Target, an NfeD-like C-terminal domain-containing protein from Pseudonocardiaceae: MRAVDRSGAPDDPADPPVREPGRPRRTGAAEQATVHTMHADGSVTLLSDGGVLFDAGAAAVAEGGWRALRPGQRVTVLRRGRVVVAVVHPV

Starting binder, a 116-residue nanobody: QVQLVESGGGLVQPGGRLRLSCAASGFTSKIHLTQWYRQSPGTERELVAAINGSGSYIDYGDSVKGRFTISRDNAKTTVYLEMNSLKPEDTATYYCSATTPIDEYWGRGTQVTVSS

Predicted complex (target, then binder):
């Protein structure tokens, strides 16, 4: 039995500032997802690669500047904590 | 050359105000999230405020709600932090970060000292 209390230590998005300003730190693996359903209010339901449905609000969708999102379309999801803050083009 | 430069820090008395700026230049990917964090010696880094590129998402740390305001000027690619009713516990180095779909960038920080 192995006590896997979670995947290895998660990358902390609040990591200490870099010593050379302007040099990037990685955001970790980009979170990719698939559009499941567009809603009339501008929000979407997305499907994670792990098979979990989750919602992104209209504001996060608007941040991506989409003309339209369609079921099956791949997107990149940016989060702040548990909140989806942007749904943008795949990387 | 990508740059992310904080400015506007300084020494103020309790109850004072300051306005911090985070100016971004040289980015080739869109910045979708800009955040202000702060850290004092011996403490963990703390979220102060966050704003997405369109301004449709804004969040604040609990300790600064109602006193600080984050805003943006898309024409100049600059994000501001207006700090009012400053307290000694707001003393910290304030850092700006900018997140693109690929990378997260950080500035050098600007010192804010609130001392009676």
């Amino acid at each position: 039995m192995r006590a896997v209390d979670r995947s290895g230590a998660p990358d902390d998005p609040a990591d200490p500032p870099v010593r050379e300003p302007g040099r990037p730190r990685r955001t970790g693996a980009a979170e990719q997802a698939t559009v499941h359903t567009m809603h009339a209010d501008g929000s979407v339901t997305l499907l994670s690669d792990g098979g979990v449905l989750f919602d992104a609000g209209a504001a996060a969708v608007a941040e991506g500047g989409w003309r339209a999102l369609r079921p099956g379309q791949r997107v990149t999801v940016l989060r702040r904590g548990r909140v989806v803050v942007a749904v943008v083009h795949p990387v | 050359q990508v740059q992310l430069v904080e400015s506007g820090g300084g020494l103020v008395q309790p109850g004072g105000r300051l306005r911090l700026s985070c100016a971004a230049s040289g980015f080739t990917s869109k910045i979708h999230l800009t955040q202000w964090y702060r850290q004092s010696p011996g403490t963990e880094r703390e979220l102060v405020a966050a704003i997405n590129g369109s301004g449709s998402y804004i969040d604040y740390g609990d300790s600064v709600k109602g006193r600080f305001t984050i805003s943006r000027d898309n024409a100049k690619t600059t994000v501001y932090l207006e700090m009012n009713s400053l307290k000694p516990e707001d003393t910290a180095t304030y850092y700006c970060s900018a997140t693109t779909p690929i990378d997260e960038y950080w500035g050098r920080g600007t010192q804010v000292t609130v001392s009676s």

In the starting complex, the binder's CDR1 and CDR2 loops met target E63, on a helix, and a strand surface including target L78, R80, V85 and V88. CDR3 reached target V91 and ran along a proline- and arginine-rich target loop around P24 and R25. Numbering is sequential along each chain, and all substitutions were in the binder. Binding was never measured; all structures and outcomes were computed predictions.

The T99I/D103Y form of the binder was predicted to grip the target more tightly than the starting design. T99 had only grazed target T27, whereas I99 packed against it. Y103 kept the aspartate's contact with target P24 and extended it to R25 and R26, while binder I102 gained a backbone hydrogen bond with target T27. The larger side chains probably covered this loop better, and both were carried forward.

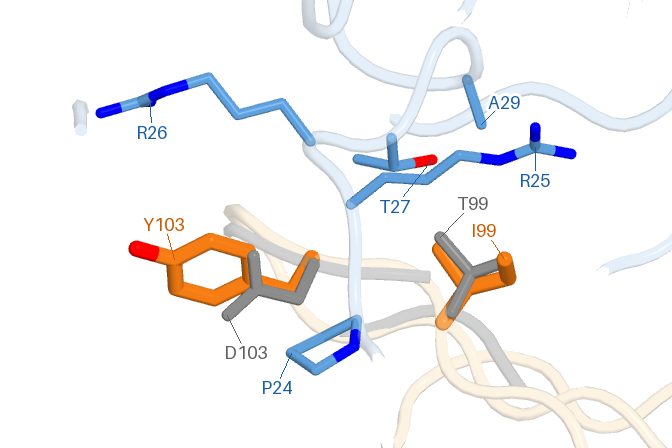
D103Y and T99I near target P24, R25, R26 and T27, with old side chains gray, new ones orange and target residues blue. These views use one predicted model apiece and draw its polar contacts as dashes; some don't hold up in repeat predictions, and the text doesn't count them.

For predicted binding, P101G/I102G was strongly detrimental and was dropped. The glycines gave up the packing of P101 against target V88 and of I102 against target V91, and the binder shifted, although the backbone bond to target T27 survived. Glycine removes nonpolar surface and loosens the backbone, and either effect may have contributed.

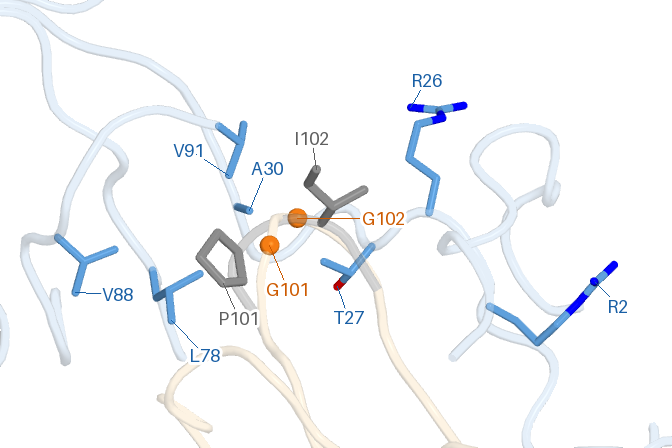
I102G and P101G near target T27, L78, V88 and V91.

Compared with the best design so far, the binder carrying E104F/Y105F showed a large loss of predicted affinity. F104 retained the glutamate's contacts with target R25 and T27 and added P16 and P17, while F105 lay against target P24 as the tyrosine had. However, the binder moved, separating I99 from target T27 and R108 from target P21. The added packing apparently did not compensate.

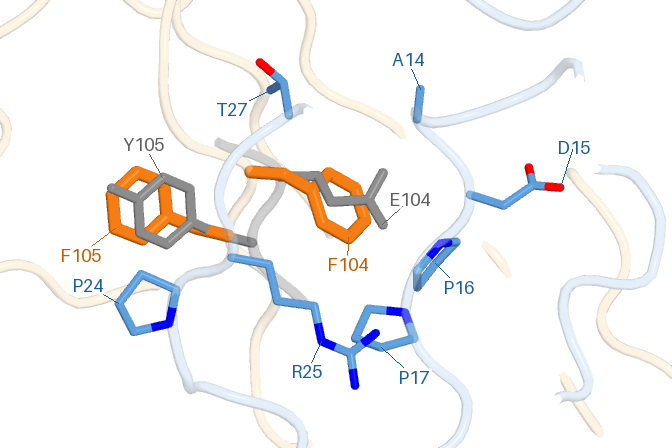
E104F and Y105F near target P16, P17, P24, R25 and T27.

For variant H32F/N52D/S54V/S56D, computed affinity fell far below that of the best design so far. The binder could not be placed reliably, so its new contacts were unknown. Previously, H32 and S54 had hydrogen-bonded to target E63, and N52 had rested against it. Removing donors while adding aspartates near this carboxylate was a plausible cause.

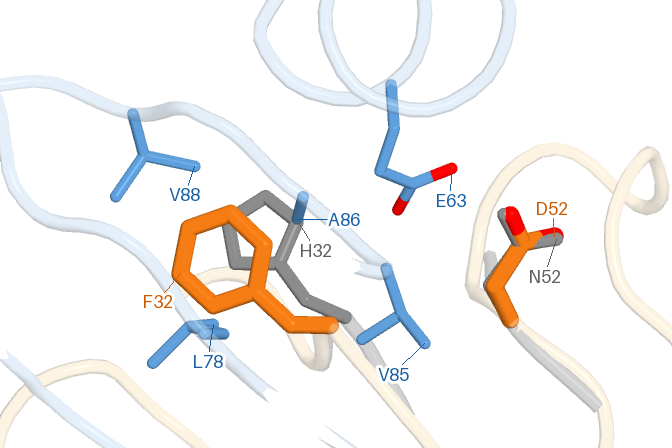
H32F and N52D, overlaid on the earlier pose, near target E63, L78, V85 and V88.

In the model, K30P/Y103D appeared to leave the binder much worse at binding the target. K30 had formed a salt bridge with target E63 and a hydrogen bond to its backbone, whereas proline made no lasting contact. Restoring D103 reduced the tyrosine's packing along target P24, R25 and R26 to a glancing contact with R25. The binder shifted, and I99 and I102 lost their hold on target T27.

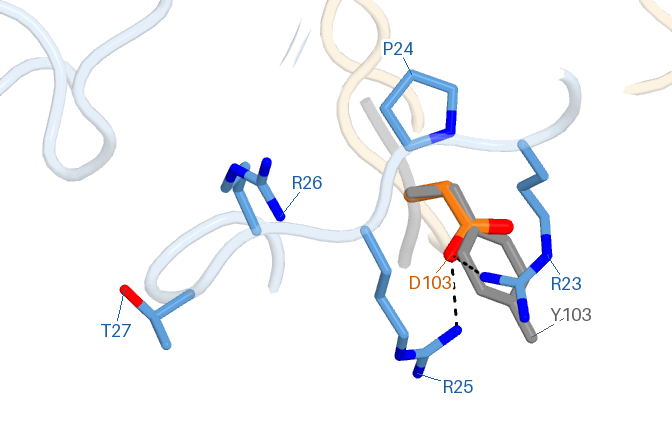
Y103D near target P24, R25 and R26.

With S54G/I102P, predicted binding came out stronger than for the best design so far, and both substitutions were kept. G54 lost the serine's side-chain hydrogen bond to target E63 but preserved the backbone one. P102 maintained the isoleucine's contacts with target T27 and V91 and also reached R26, while binder Q39 gained hydrogen bonds to the target backbone at P13 and A14. Proline may have stiffened CDR3 in a suitable shape, although its effect was not isolated.

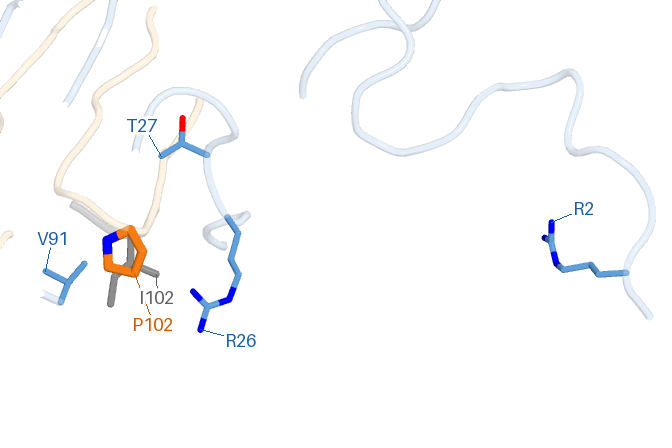
I102P near target R26, T27 and V91.

The Y57N/Y105S form was predicted to grip the target less tightly. Y57 had spanned target R80, V83 and V85, but asparagine reached only V85. S105 made no persistent contact where tyrosine had covered target G22 and P24, and the pose changed. Small polar side chains probably could not replace the broad packing surfaces of the rings.

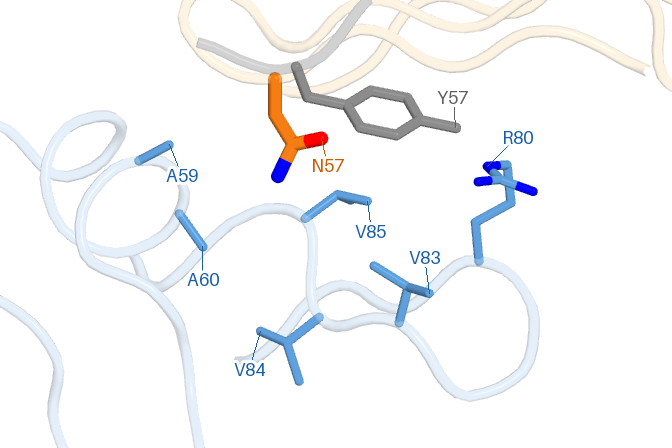
Y57N near target R80, V83 and V85.

For modelled binding, G54D/P101G was highly detrimental. D54 placed a negative charge beside target E63, where glycine had offered a backbone hydrogen bond. G101 only brushed the target, whereas proline had packed against target T76 and L78. Repulsion and lost packing were both likely costs.

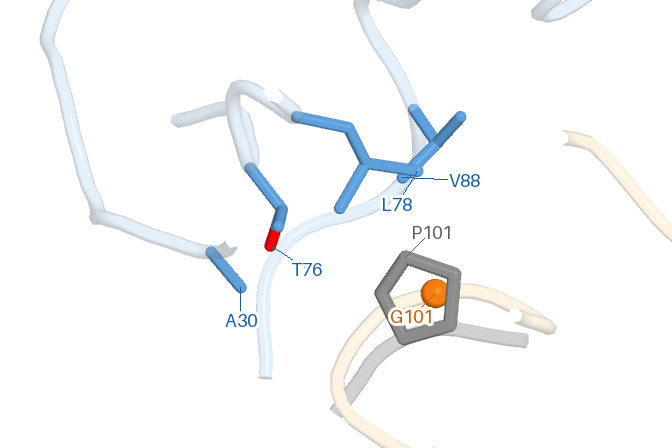
P101G near target A30, T76, L78 and V88.

Relative to the best design so far, the binder carrying H32N/L33Q showed a steep loss of predicted affinity. No reliable bound arrangement emerged. H32 had hydrogen-bonded to target E63 and contacted V88, and L33 had lain against target R80. Polar amides may have been poor substitutes for a ring and an aliphatic chain on this surface.

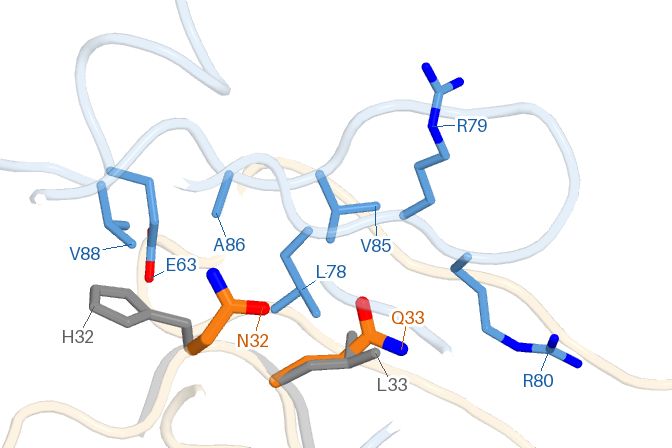
H32N and L33Q, overlaid on the earlier pose, near target E63, R80 and V88.

For variant G53Y/E104H, computed affinity roughly matched the best design so far, and neither substitution was kept. Y53 preserved the backbone hydrogen bond to target E63, suggesting room for a large side chain. H104 removed a negative charge near target D11, hydrogen-bonded to target D12 rather than T27, and kept the backbone bond with target R25. Losses elsewhere, including the salt bridge from K30 to target E63, may have offset any benefit.

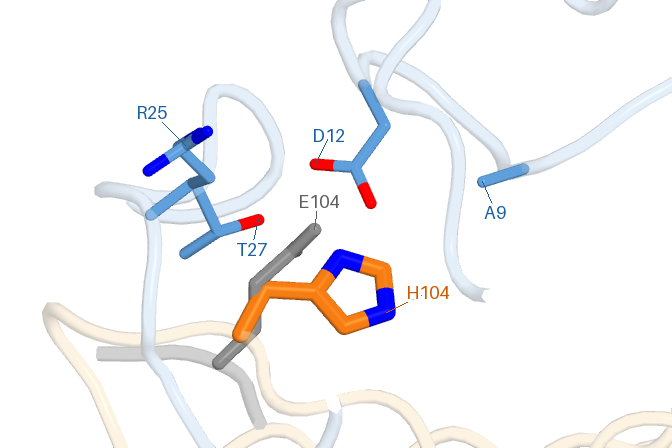
E104H near target D12, R25 and T27.

In the model, H32F/N52S/G53L/Y103L appeared to leave the binder better at binding the target, and all four substitutions were carried forward. F32 stayed against target V88 but gave up the histidine's hydrogen bond to target E63, which also lost its bonds with binder K30. CDR2 engaged that glutamate more fully instead. S52 hydrogen-bonded to it, whereas N52 had bonded to the backbone of target V85; L53 kept its backbone bond, and G55 and S56 added new ones. L103 still covered target P24 but no longer R26. The cluster of donors around the carboxylate may explain the gain, though no single substitution could be credited.

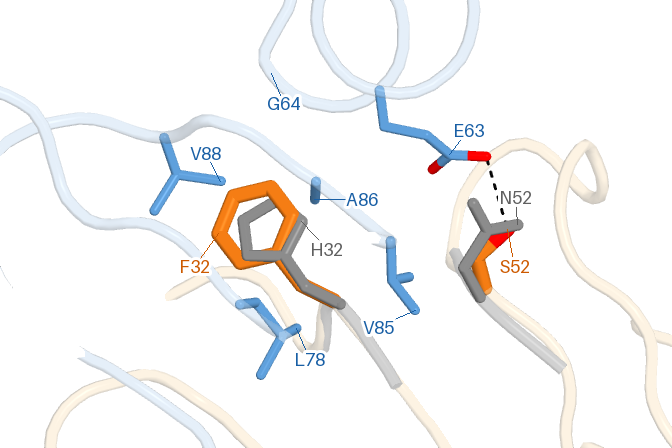
H32F and N52S near target E63, V85 and V88.

With S52N/P101V/P102S/E104T, predicted binding came out far weaker than for the best design so far. N52 still hydrogen-bonded to target E63, but the backbones of binder G55 and S56 no longer did. V101 traded target A30 for V88, H89 and V91, S102 lost the proline's packing against target V91, and T104 lost the glutamate's salt bridge with target R25. A less complete hold on E63 and a more flexible CDR3 could both have contributed.

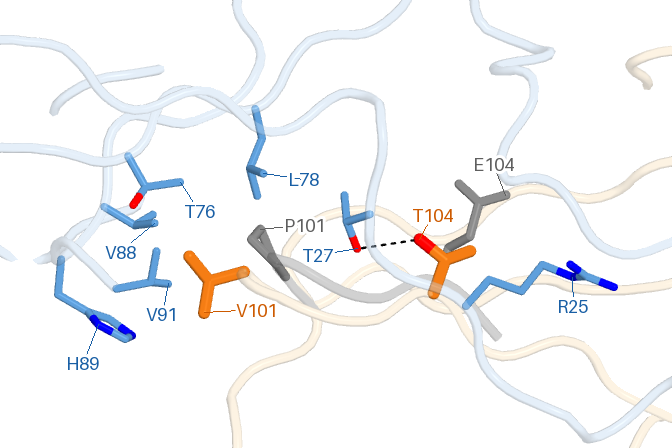
E104T and P101V near target R25, T27, T76, V88 and V91.

The S52R/E104Q form was expected to grip the target far less tightly, and its position on the target was uncertain. Although arginine complements the charge of target E63, it may have been too bulky for the place where serine had hydrogen-bonded. Glutamine also lacked the charge that had paired E104 with target R25.

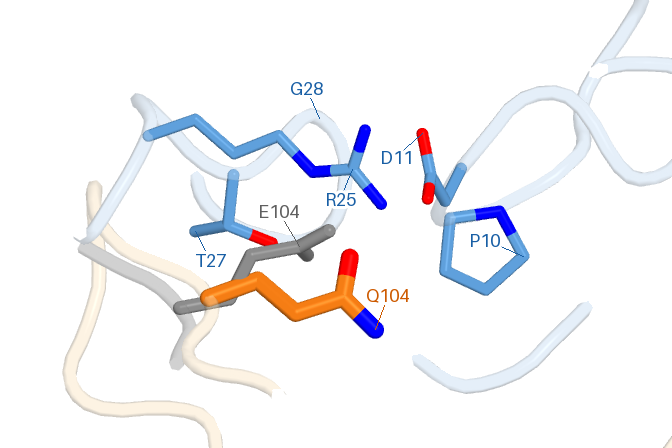
E104Q, overlaid on the earlier pose, near target D11, R25 and T27.

For predicted binding, P102G/L103D was detrimental. G102 lost the proline's backbone bond with target T27 and only skimmed target V91, and binder E104 also lost its hydrogen bond to T27. D103 still contacted target P24, although a carboxylate probably suited that nonpolar ring less well than leucine had.

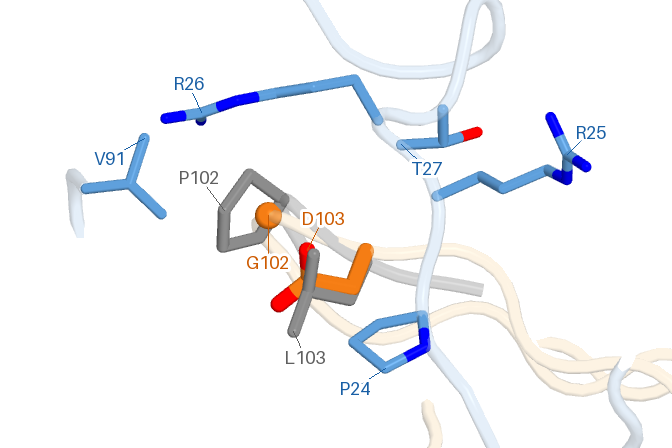
P102G and L103D near target P24, T27 and V91.

Against the best design so far, the binder carrying F32H/G54S/I99V/P102I showed a large loss of modelled affinity. H32 added packing against target L78 and A86, S54 added a hydrogen bond to target E63, and I102 still held target T27 and V91, so these contacts did little to explain the result. The shorter V99 did lose target L78, however, and the backbone bonds from G55 and S56 to target E63 disappeared, which may have mattered more.

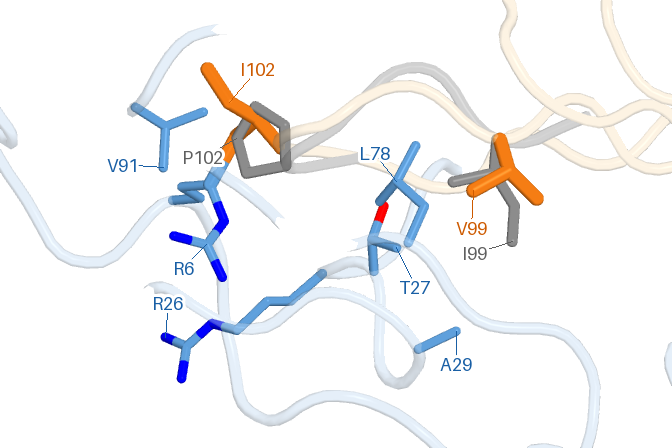
P102I and I99V near target T27, L78 and V91.

For variant Y57W/E104I, computed affinity decreased sharply relative to the best design so far. The binder was repositioned, and neither new residue kept a consistent contact. This removed the packing of Y57 against target R80, V83 and V85 and the bonds from E104 to target R25 and T27. Either the bulk of tryptophan or the loss of the carboxylate could have prompted the move.

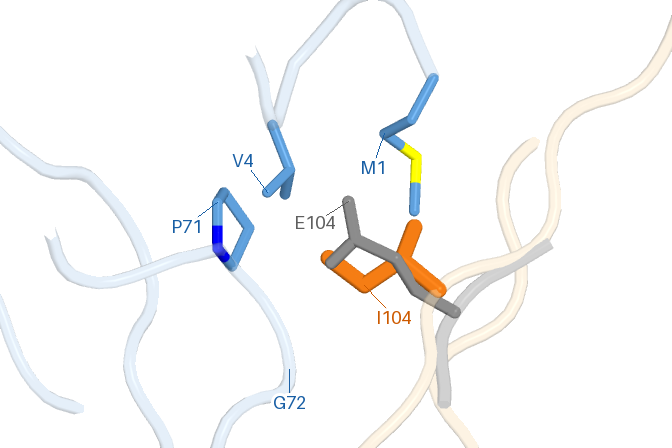
E104I, with the previous binder overlaid on the new pose, near target M1, V4, P71 and G72.

In the model, L33K/E104M appeared to leave the binder far worse at binding the target, and no dependable pose was found. Lysine introduced a positive charge where leucine had packed against target R80, which suggested repulsion. Methionine could not reproduce the salt bridge from E104 to target R25.

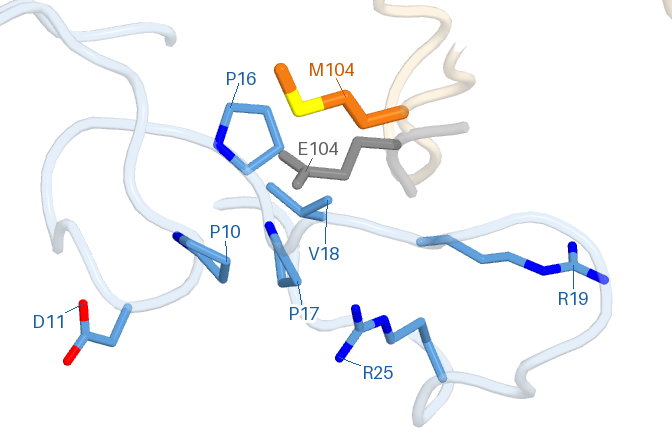
E104M near target D11, P16, P17 and R25.

With Y57F/I99L, predicted binding came out about equal to the best design so far, and the pair was not adopted. F57 covered target R80, V83 and V85 just as tyrosine had, implying that the ring mattered more than the hydroxyl. L99 kept target L78 but lost T27, while target R80 gained a hydrogen bond from binder Y37 and lost contact with binder L33.

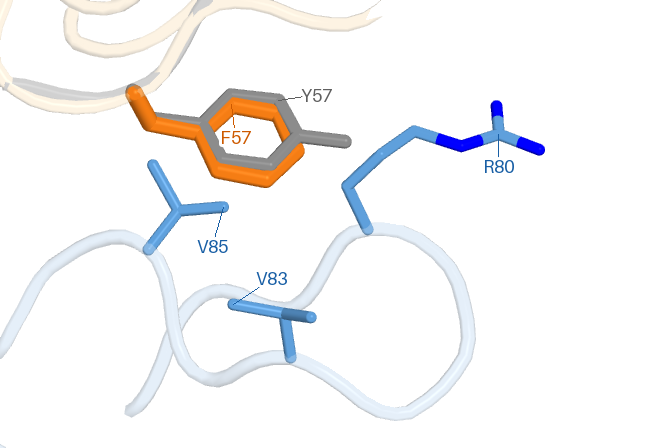
Y57F near target R80, V83 and V85.

The best design overall carried H32F, N52S, G53L, S54G, T99I, I102P and D103L, and was predicted to bind far better than the starting nanobody.

Final sequence: QVQLVESGGGLVQPGGRLRLSCAASGFTSKIFLTQWYRQSPGTERELVAAISLGGSYIDYGDSVKGRFTISRDNAKTTVYLEMNSLKPEDTATYYCSAITPPLEYWGRGTQVTVSS

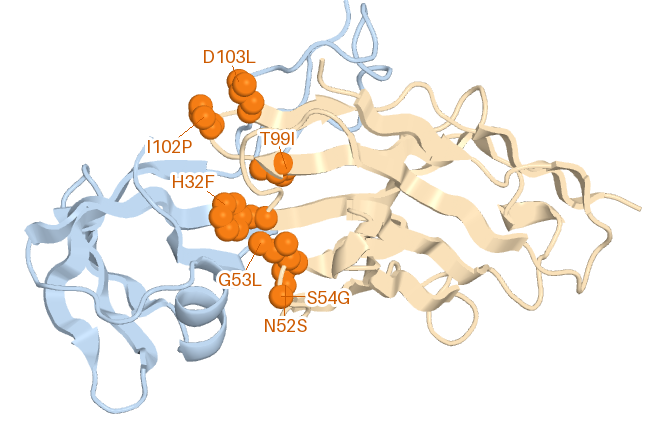
The final complex, with the target pale blue, the binder pale orange and side chains that differ from the start as orange spheres.

Because substitutions were always made in groups, preferences at single positions remained inferences. Around target E63, the predictions favored neutral hydrogen-bond donors from binder positions 52 to 56, largely from the backbone, with small residues at 52 and 54 and room for a larger one at 53. On the target strands, they favored nonpolar packing: F32 against target V88, L33 against target R80, and tyrosine or phenylalanine at 57 across target R80, V83 and V85.

In CDR3, they favored isoleucine or leucine at 99, prolines at 101 and 102, and leucine or tyrosine at 103 beside Y105 on target P24. Backbone bonds from positions 102 and 104 held target T27 and R25, and E104 added a salt bridge to the latter; among its replacements, only histidine appeared in a design that held level. The predictions disfavored designs with acidic residues near target E63, arginine at 52, lysine or glutamine at 33, asparagine or tryptophan at 57, glycine at 101 or 102, or aspartate at 103.